# Mutating a minibinder against archaeal inosine-5'-monophosphate dehydrogenase

The target was an archaeal inosine-5'-monophosphate dehydrogenase, or possibly one domain of it.

Target sequence: MSSKSLVRNYMTKEVISVKPDTLNEEVIKLMKETGHDGFPVINDDENIVGIVTAFDLLLKEWEDLVKDIMSTDVVIARQDMSINDASRVMFRQGISRLPVVGENGMLKGIITNTDMVRSHIERSTPTKVNYFKKTLEQLYGIKTSLKRMEVSTDDLRPTQDKVYADELQGRTYELKRGLAEPAIVVKTGNRWILVDGHHRAVAARNLGCNSIDSYVIDLKKDLELGMEKTADKSGIHTFDDIEIIDDAQHPLIAITESLKQTHDQNNKNASIHKPGTRKN

Starting binder: MLSEEERDPDSKKVILRIYYRRNGKDHVFEYEVWSDEVEYYQLLFANLMDPDDELLKVEIEKL

The predicted pose of the binder on its target:
Amino acid sequence: MSSKSLVRNYMTKEVISVKPDTLNEEVIKLMKETGHDGFPVINDDENIVGIVTAFDLLLKEWEDLVKDIMSTDVVIARQDMSINDASRVMFRQGISRLPVVGENGMLKGIITNTDMVRSHIERSTPTKVNYFKKTLEQLYGIKTSLKRMEVSTDDLRPTQDKVYADELQGRTYELKRGLAEPAIVVKTGNRWILVDGHHRAVAARNLGCNSIDSYVIDLKKDLELGMEKTADKSGIHTFDDIEIIDDAQHPLIAITESLKQTHDQNNKNASIHKPGTRKN
Amino acid sequence: MLSEEERDPDSKKVILRIYYRRNGKDHVFEYEVWSDEVEYYQLLFANLMDPDDELLKVEIEKL
């Protein structure tokens, strides 16, 4: 259980990186090819020495080399760090992704907010559900009710456009053994919005099951959720609209064979854009 | 969960702040998010809470 909650278990291990001597024009080309807006910078020993972003390129467009524009204060995660601790670092620092390093400072991967959610997507515990319920009540100034029940997947409106084949395999295994955790559903007006548990719902449908065990939060008011609005505008109305992703390329992370040959070992400082993190 | 590439074009950047107490100390979960991602981040916050934690306040600040 605890070993599956570590950064190394959810990080993307094959990471596109650049070198300090990489031409900035090559970084721009790489951004176009991958859809990424930033890359870790590693030295010849594969140690992280910086982060270069599209913002850096805009600010210092006259410079030729990555080392002349990159941020050297780099916030990192260690591969033995718990997922929860890494998530807290990202939220405290106001960032959506962390380079992951090993004991010697060598770049080992990248972990993102999406990886954090993926690591927890199958664990709809009473504690999680109750806190989520409370945040909805506070945000909207409403009272809600909570009930655990079977919900037909034909009645659910999904809010994700993608599910991942490896996660589906896990949820299928759990469903067959009676080990699947409940989904989270928000009921508002006459709509039943699937908030968490898309892999379980898709897996259940693939097994010919027409319902899933769910925690249902009834808002008792007709409120349009932001995630619901976005799903509607993206054309996501039923589970038939969800794409199953079976390749190694995620939208946020891409890997090329040419970058795997670069090795550097240097320490790095941390510097990440922050939206103003505070305590109290 | 939705990628930023599939964001509602009418969505606005906001600051989500969730104030909570842990071990007698007050903390804030604060993140700049798109307004159509708020429930996603509320769920992520809920995943990080321990049973003995206390939710204090939730607020949204427009940028």

The structures and binding effects described here, however plausible, were computed rather than measured.

Trial 1. The binder mutations V38->L, Y40->E and D50->E had a strongly detrimental predicted effect on affinity. The binder docked differently: E40 traded the tyrosine's packing on target V117 for a salt bridge to K128, and E50 gave up a backbone hydrogen bond to target Y131 to pair with K229. L38 lost the valine's faint contact with target L139. The new ion pairs apparently could not make up for the original fit.

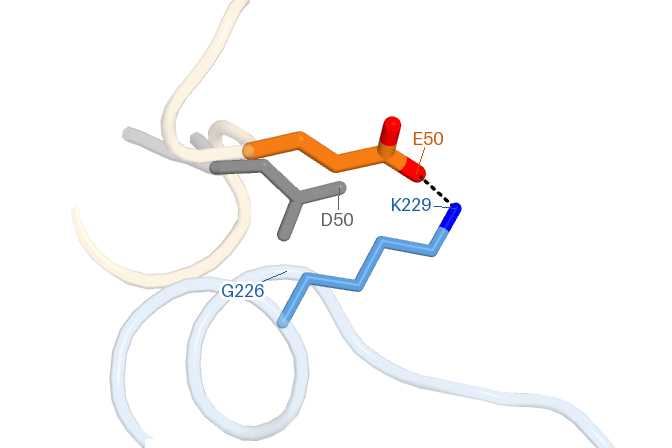
D50->E near target G226 and K229, with the old binder laid onto the new pose, the old side chain gray, the new one orange and target residues blue. These views use one predicted model apiece and draw its polar contacts as dashes; the text follows the consensus of the predictions, so the two can differ.

Trial 2. Given P9->E and Q42->L, the binder was predicted to bind less well than the starting design, still the running best. Position 9 had no lasting target contact either way. Q42 had lain against target F132 and T135, hydrogen-bonding to the T135 backbone, whereas L42 met target L252 in a different pose. Either mutation could have prompted the move.

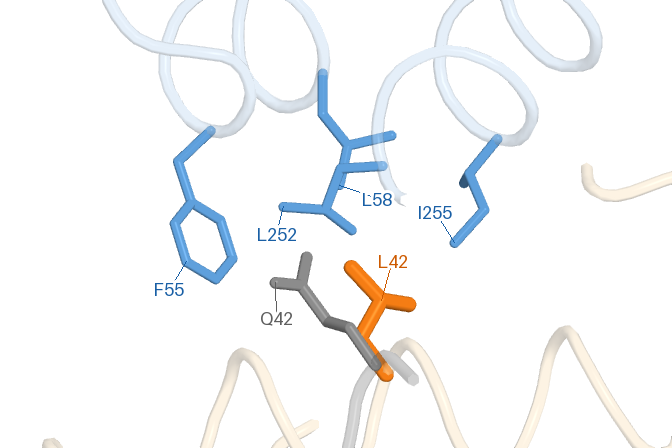
Q42->L near target F55, L58, L252 and I255, with the old binder laid onto the new pose.

Trial 3. With E32->R, Q42->L and L44->Y, the complex was expected to form more readily, and this became the running best. This time L42 stayed on target F132 and T135 and added L136, a greasy patch suited to leucine. Further along the binder's helix, Y44 left the old leucine's contact with target F91 to pack on S87, M116 and V117 and hydrogen-bond to N113. R32, like E32, made no persistent contact. In the shifted pose, binder Y20 reached target F91 and binder Y41 bonded to T114. The helix mutations plausibly helped, though neither was tested alone.

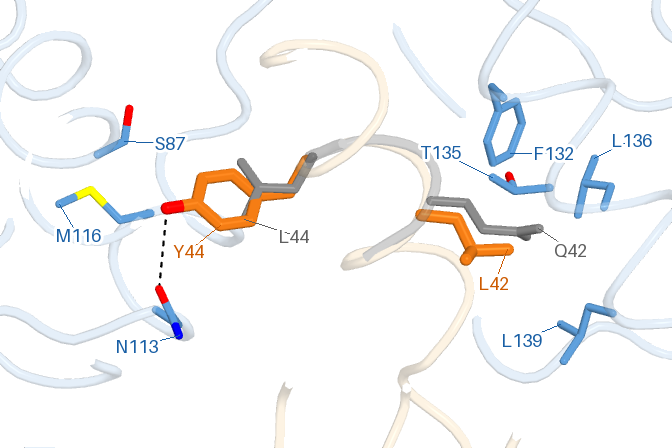
Q42->L and L44->Y with target S87, N113, M116, F132, T135, L136 and L139.

Trial 4. When N47->Q, L48->Q and D53->E were applied, predicted binding went down. Q47 hydrogen-bonded to target N84, Q48 bonded to S87 while remaining on F91, and both E53 and binder D50 gained salt bridges to the R88/R92 region. However, the pose shifted and binder Y44 came off target S87. Polar groups must shed water to pair up, which may be why the added bonds brought no benefit.

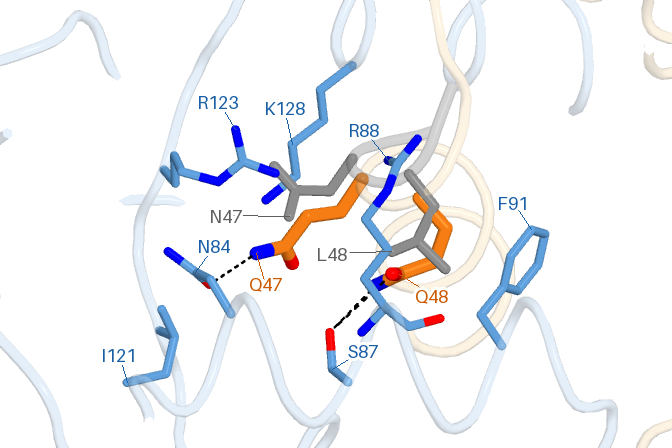
N47->Q and L48->Q with target N84, S87, R88, F91 and K128.

Trial 5. The computed effect of Y31->T, E39->K and D53->F on affinity was severely detrimental, and no reliable pose emerged. Y31 had rested on target N113, and D53 had made a backbone hydrogen bond to Y131. E39 had hydrogen-bonded to target Y140 and the backbone of G226 and M227. Lysine cannot accept hydrogen bonds as a carboxylate does, making it a natural suspect among the three.

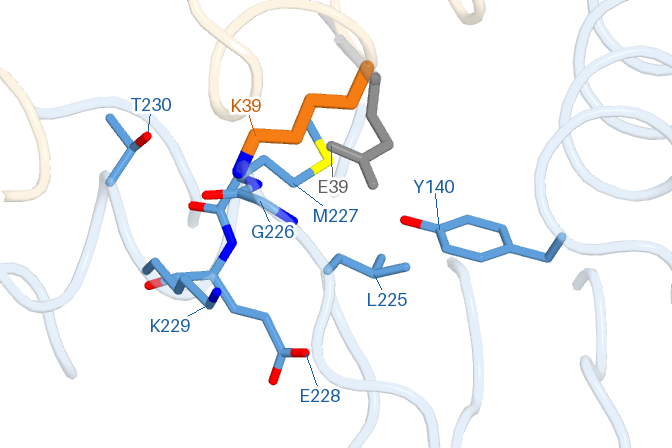
E39->K, laid onto the earlier design's pose, near target Y140, L225, G226 and M227.

Trial 6. A binder given Y40->L and L42->S was predicted to bind much more weakly. Y40 had spanned target V117, M227 and T230 and hydrogen-bonded to the T159 backbone, but leucine kept only V117. S42 still touched target F132 and T135 but fell short of L136. The pose shifted, costing binder Y41 its bond to target T114. Both smaller side chains probably left the helix less well packed.

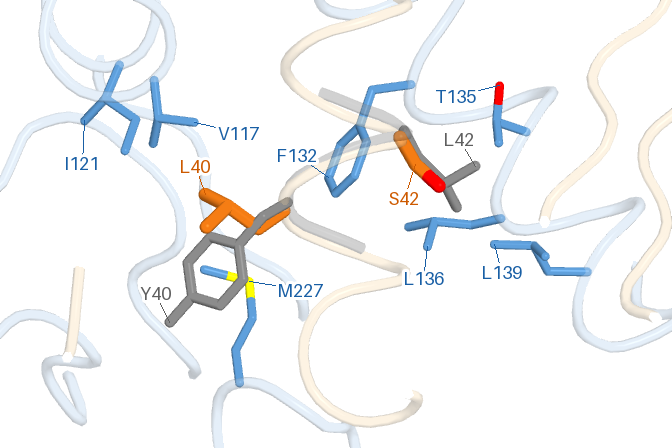
Y40->L and L42->S with target V117, F132, T135, L136 and M227.

Trial 7. After S11->E and E39->F, the modelled complex formed far less readily. Position 11 stayed clear of the target. F39 packed extensively, against target F132, L136, Y140, V186, V195, L225 and M227, but forfeited the glutamate's hydrogen bonds. As the pose shifted, binder Y40 also lost its bond to target T159. Hydrophobic as the pocket was, it seemed to need a partner for its polar groups.

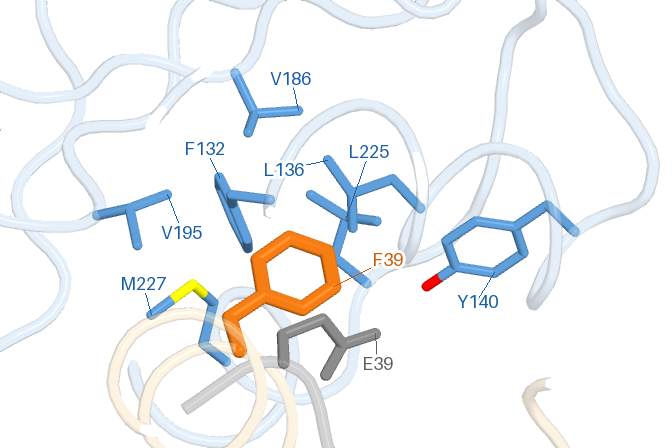
E39->F with target F132, L136, Y140, V186, V195, L225 and M227.

Trial 8. Applying Y40->F, Y41->L and I60->L sent predicted binding sharply down. The binder adopted another pose, with F40 on target K128 and Y131, L41 on Y131, and L60 no longer holding the isoleucine's contact with L139. Both tyrosines had made hydrogen bonds, Y40 to the target T159 backbone and Y41 to T114, so their hydroxyls may have helped fix the helix's orientation.

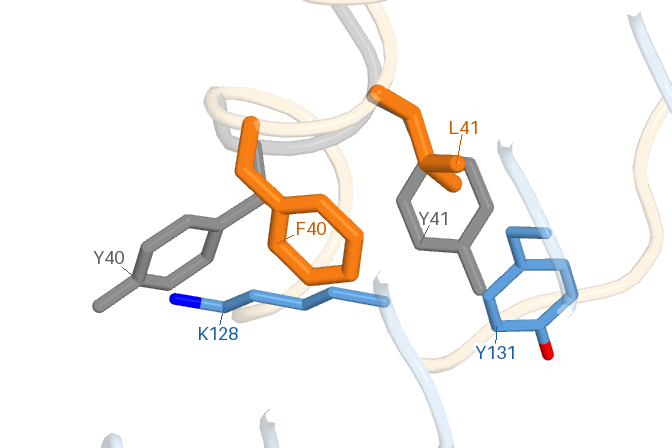
Y40->F and Y41->L near target K128 and Y131, with the old binder laid onto the new pose.

Trial 9. For K13->L, R32->N and L48->V, the predicted effect on affinity was very unfavorable. Strand positions 13 and 32 had no stable target contact before or after, and V48 packed on target F91 as leucine had, though the pose shifted. The contacts did not explain a loss this large.

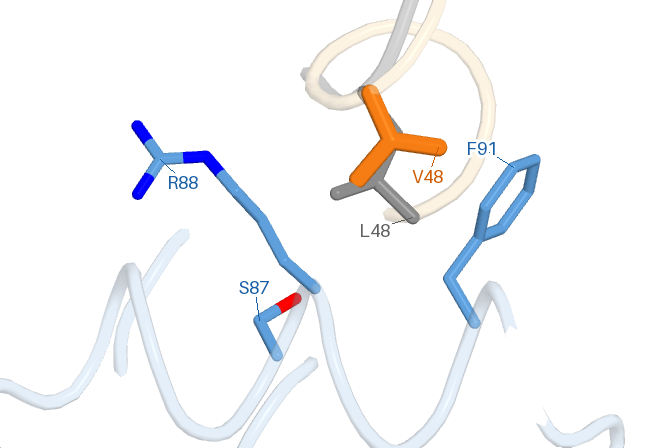
L48->V with target S87, R88 and F91.

Trial 10. Given D8->Y and Y31->V, the binder was predicted to bind better, and this design became the running best. Loop residue D8 had only leaned on target K233. Y8 packed along K229, T230 and K233 and hydrogen-bonded to the backbone of both lysines, whose long aliphatic stems suit an aromatic ring. V31 only grazed target N113, where tyrosine had packed. With the pose adjusted, binder Y40 reached target H120 and binder L48 reached R88. Y8 offered the more obvious explanation, but the mutations were not separated.

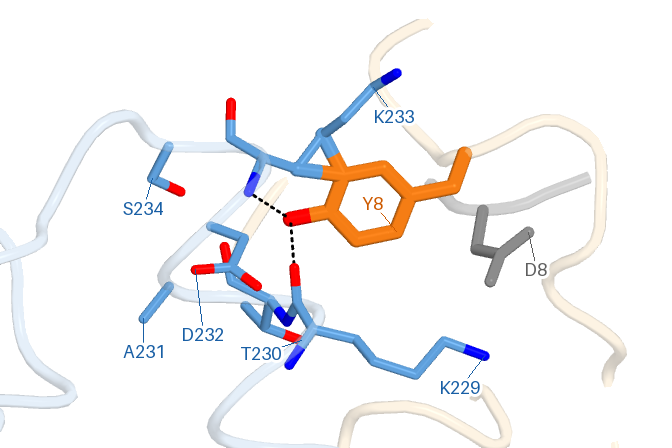
D8->Y with target K229, T230, K233 and S234.

Trial 11. With Y41->F and L56->W, the complex was expected to form much less readily, and the binder could not be placed with confidence. Y41 had packed on target V117 and hydrogen-bonded to T114, a bond that a phenyl ring could not supply. Strand residue L56 had only brushed target Q138. The missing hydroxyl, the bulky tryptophan or both could have been responsible.

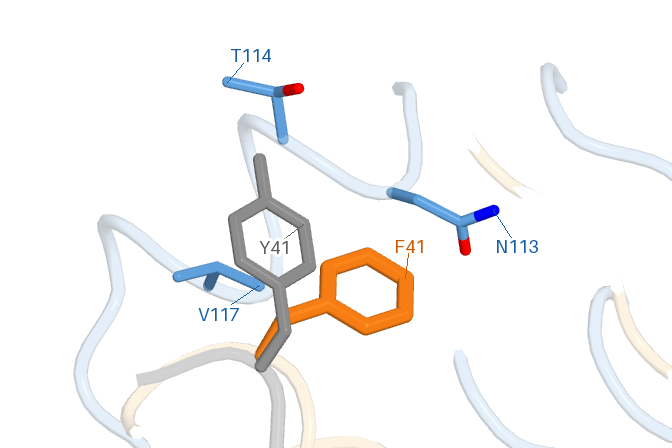
Y41->F, laid onto the earlier design's pose, near target N113, T114 and V117.

Trial 12. Once A46->S and D50->E were applied, computed binding fell steeply. S46 kept the alanine's contacts with target K128, Y131 and F132 and added a hydrogen bond to the F132 backbone. In the running best, D50 formed salt bridges with target R88 and R92; E50 lost these in a shifted pose, retaining its backbone bond to Y131. The charge was unchanged, so side-chain length may have mattered.

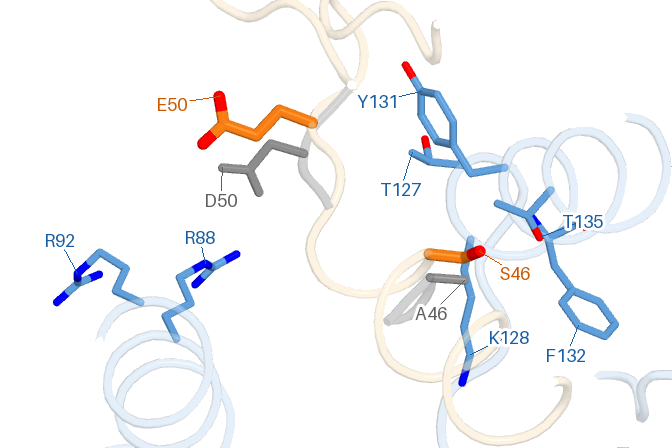
A46->S and D50->E with target R88, R92, K128, Y131 and F132.

Trial 13. The predicted effect of Y20->V, L42->K and L55->M on affinity was heavily detrimental, leaving no trustworthy pose. Y20 had covered target F91, L55 had lain along Y131, K134 and T135, and L42 had nestled among F132, T135, L136 and L139. Burying a lysine in that last patch would probably be costly, although the other mutations also altered packing residues.

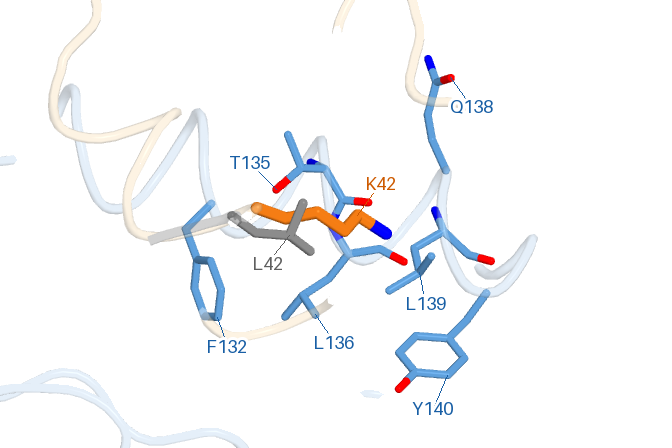
L42->K, laid onto the earlier design's pose, near target F132, T135, L136 and L139.

Trial 14. Given Y41->E and D50->E, the binder was predicted to hold the target far less well. E41 kept neither the tyrosine's bond to target T114 nor its packing on V117, and E50 again missed R88 and R92. The pose shifted, and binder Y20 and R22 came away from target F91. Neither glutamate appeared able to do its predecessor's job.

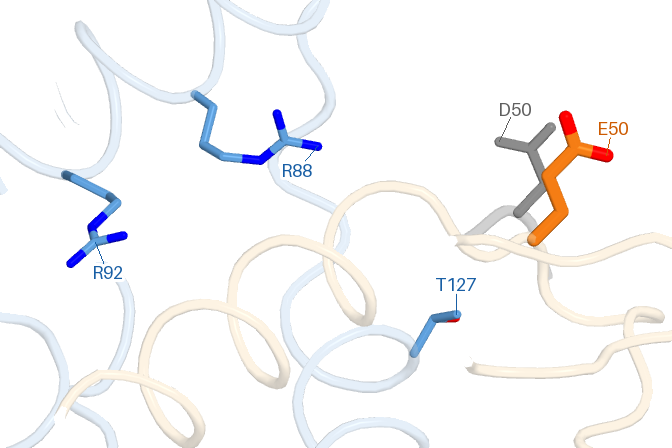
D50->E with target R88, R92 and T127.

Trial 15. With N23->D, A46->S and D50->E, the modelled complex formed far less readily. This was trial 12 plus a mutation in a loop that did not engage the target. S46 again bonded to the target F132 backbone, E50 again lost the arginine salt bridges, and binder Y20 and R22 slipped off target F91. D23 offered no evident rescue.

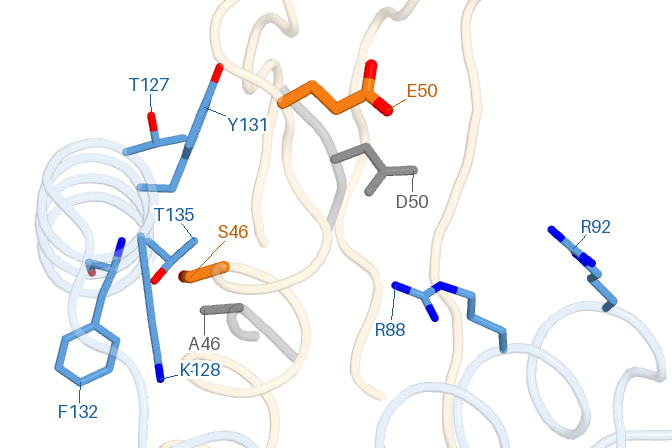
A46->S and D50->E with target R88, R92, T127, K128, Y131 and F132.

Trial 16. Applying Y40->E and A46->S lowered predicted binding greatly. E40 touched target V117 and M227 but lost the tyrosine's contacts with H120, T230 and the T159 backbone, while binder E39 lost its bond to the M227 backbone. S46 made its usual bond to target F132. That bond had accompanied a large loss every time, though always alongside another suspect mutation, so serine's own effect remained uncertain.

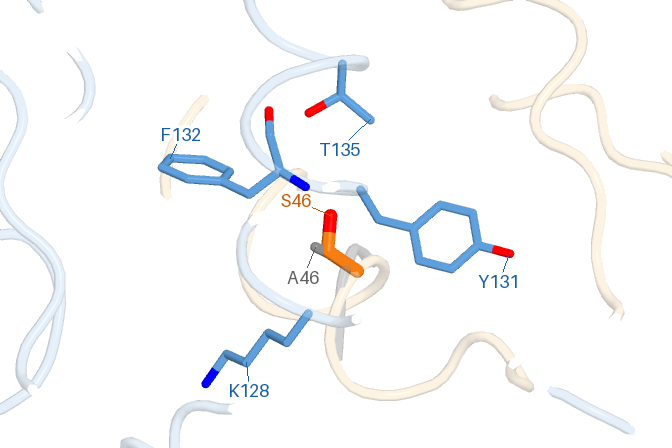
A46->S with target K128, Y131, F132 and T135.

Trial 17. For M1->Q, L42->V and A46->I, the expected effect on affinity was strongly negative. Q1 abandoned the methionine's packing on target V117 and R118, and V42 retained only T135 from the leucine's patch. I46 met the same target residues as alanine, K128, Y131 and F132, but the pose shifted and binder Y20 and R22 left target F91. Valine may have been too short and isoleucine too bulky to seat the helix.

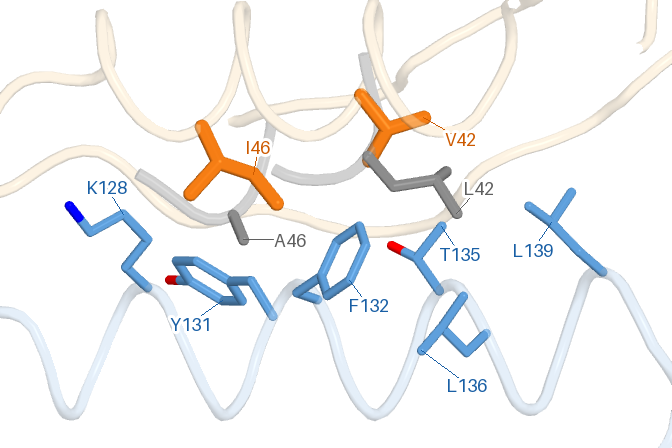
L42->V and A46->I with target K128, Y131, F132, T135, L136 and L139.

The overall best was the trial 10 design, carrying D8->Y, Y31->V, E32->R, Q42->L and L44->Y. Its interface was modelled with confidence, and it was predicted to bind far better than the starting design.

Final binder: MLSEEERYPDSKKVILRIYYRRNGKDHVFEVRVWSDEVEYYLLYFANLMDPDDELLKVEIEKL

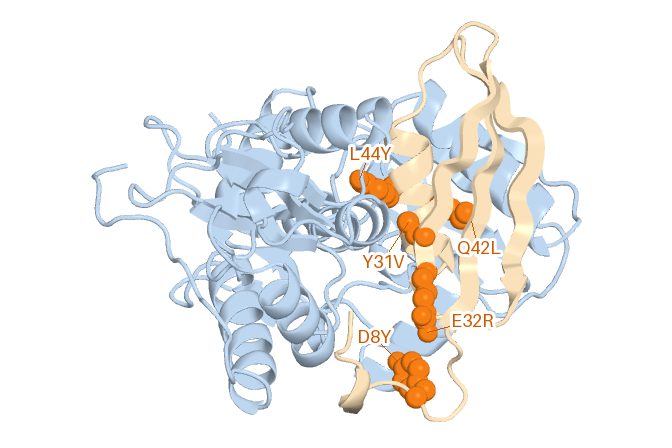
The whole final complex, with the target pale blue, the binder pale orange and side chains that differ from the start as orange spheres.

Although mutations were always tested in groups, the predictions favored a binder whose helix carried the interface through both packing and well-placed hydrogen bonds. They favored glutamate at binder position 39 for target Y140 and the G226/M227 backbone, and tyrosines at 40, 41 and 44 for the target T159 backbone, T114 and N113, respectively. Leucine suited position 42 against target F132, L136 and L139, a small alanine suited 46 against Y131 and F132, and leucine suited 48 against F91. Outside the helix, the preferred design had tyrosine at 8 along target K229 and K233, tyrosine at 20 on F91, and aspartate at 50 beside R88 and R92.

The predictions argued against replacing the carboxylate at binder position 39, removing the hydroxyls at 40 and 41, shortening or charging 42, enlarging 46, or lengthening 50 to glutamate. New salt bridges or broader packing tended not to pay when they displaced the helix's existing contacts.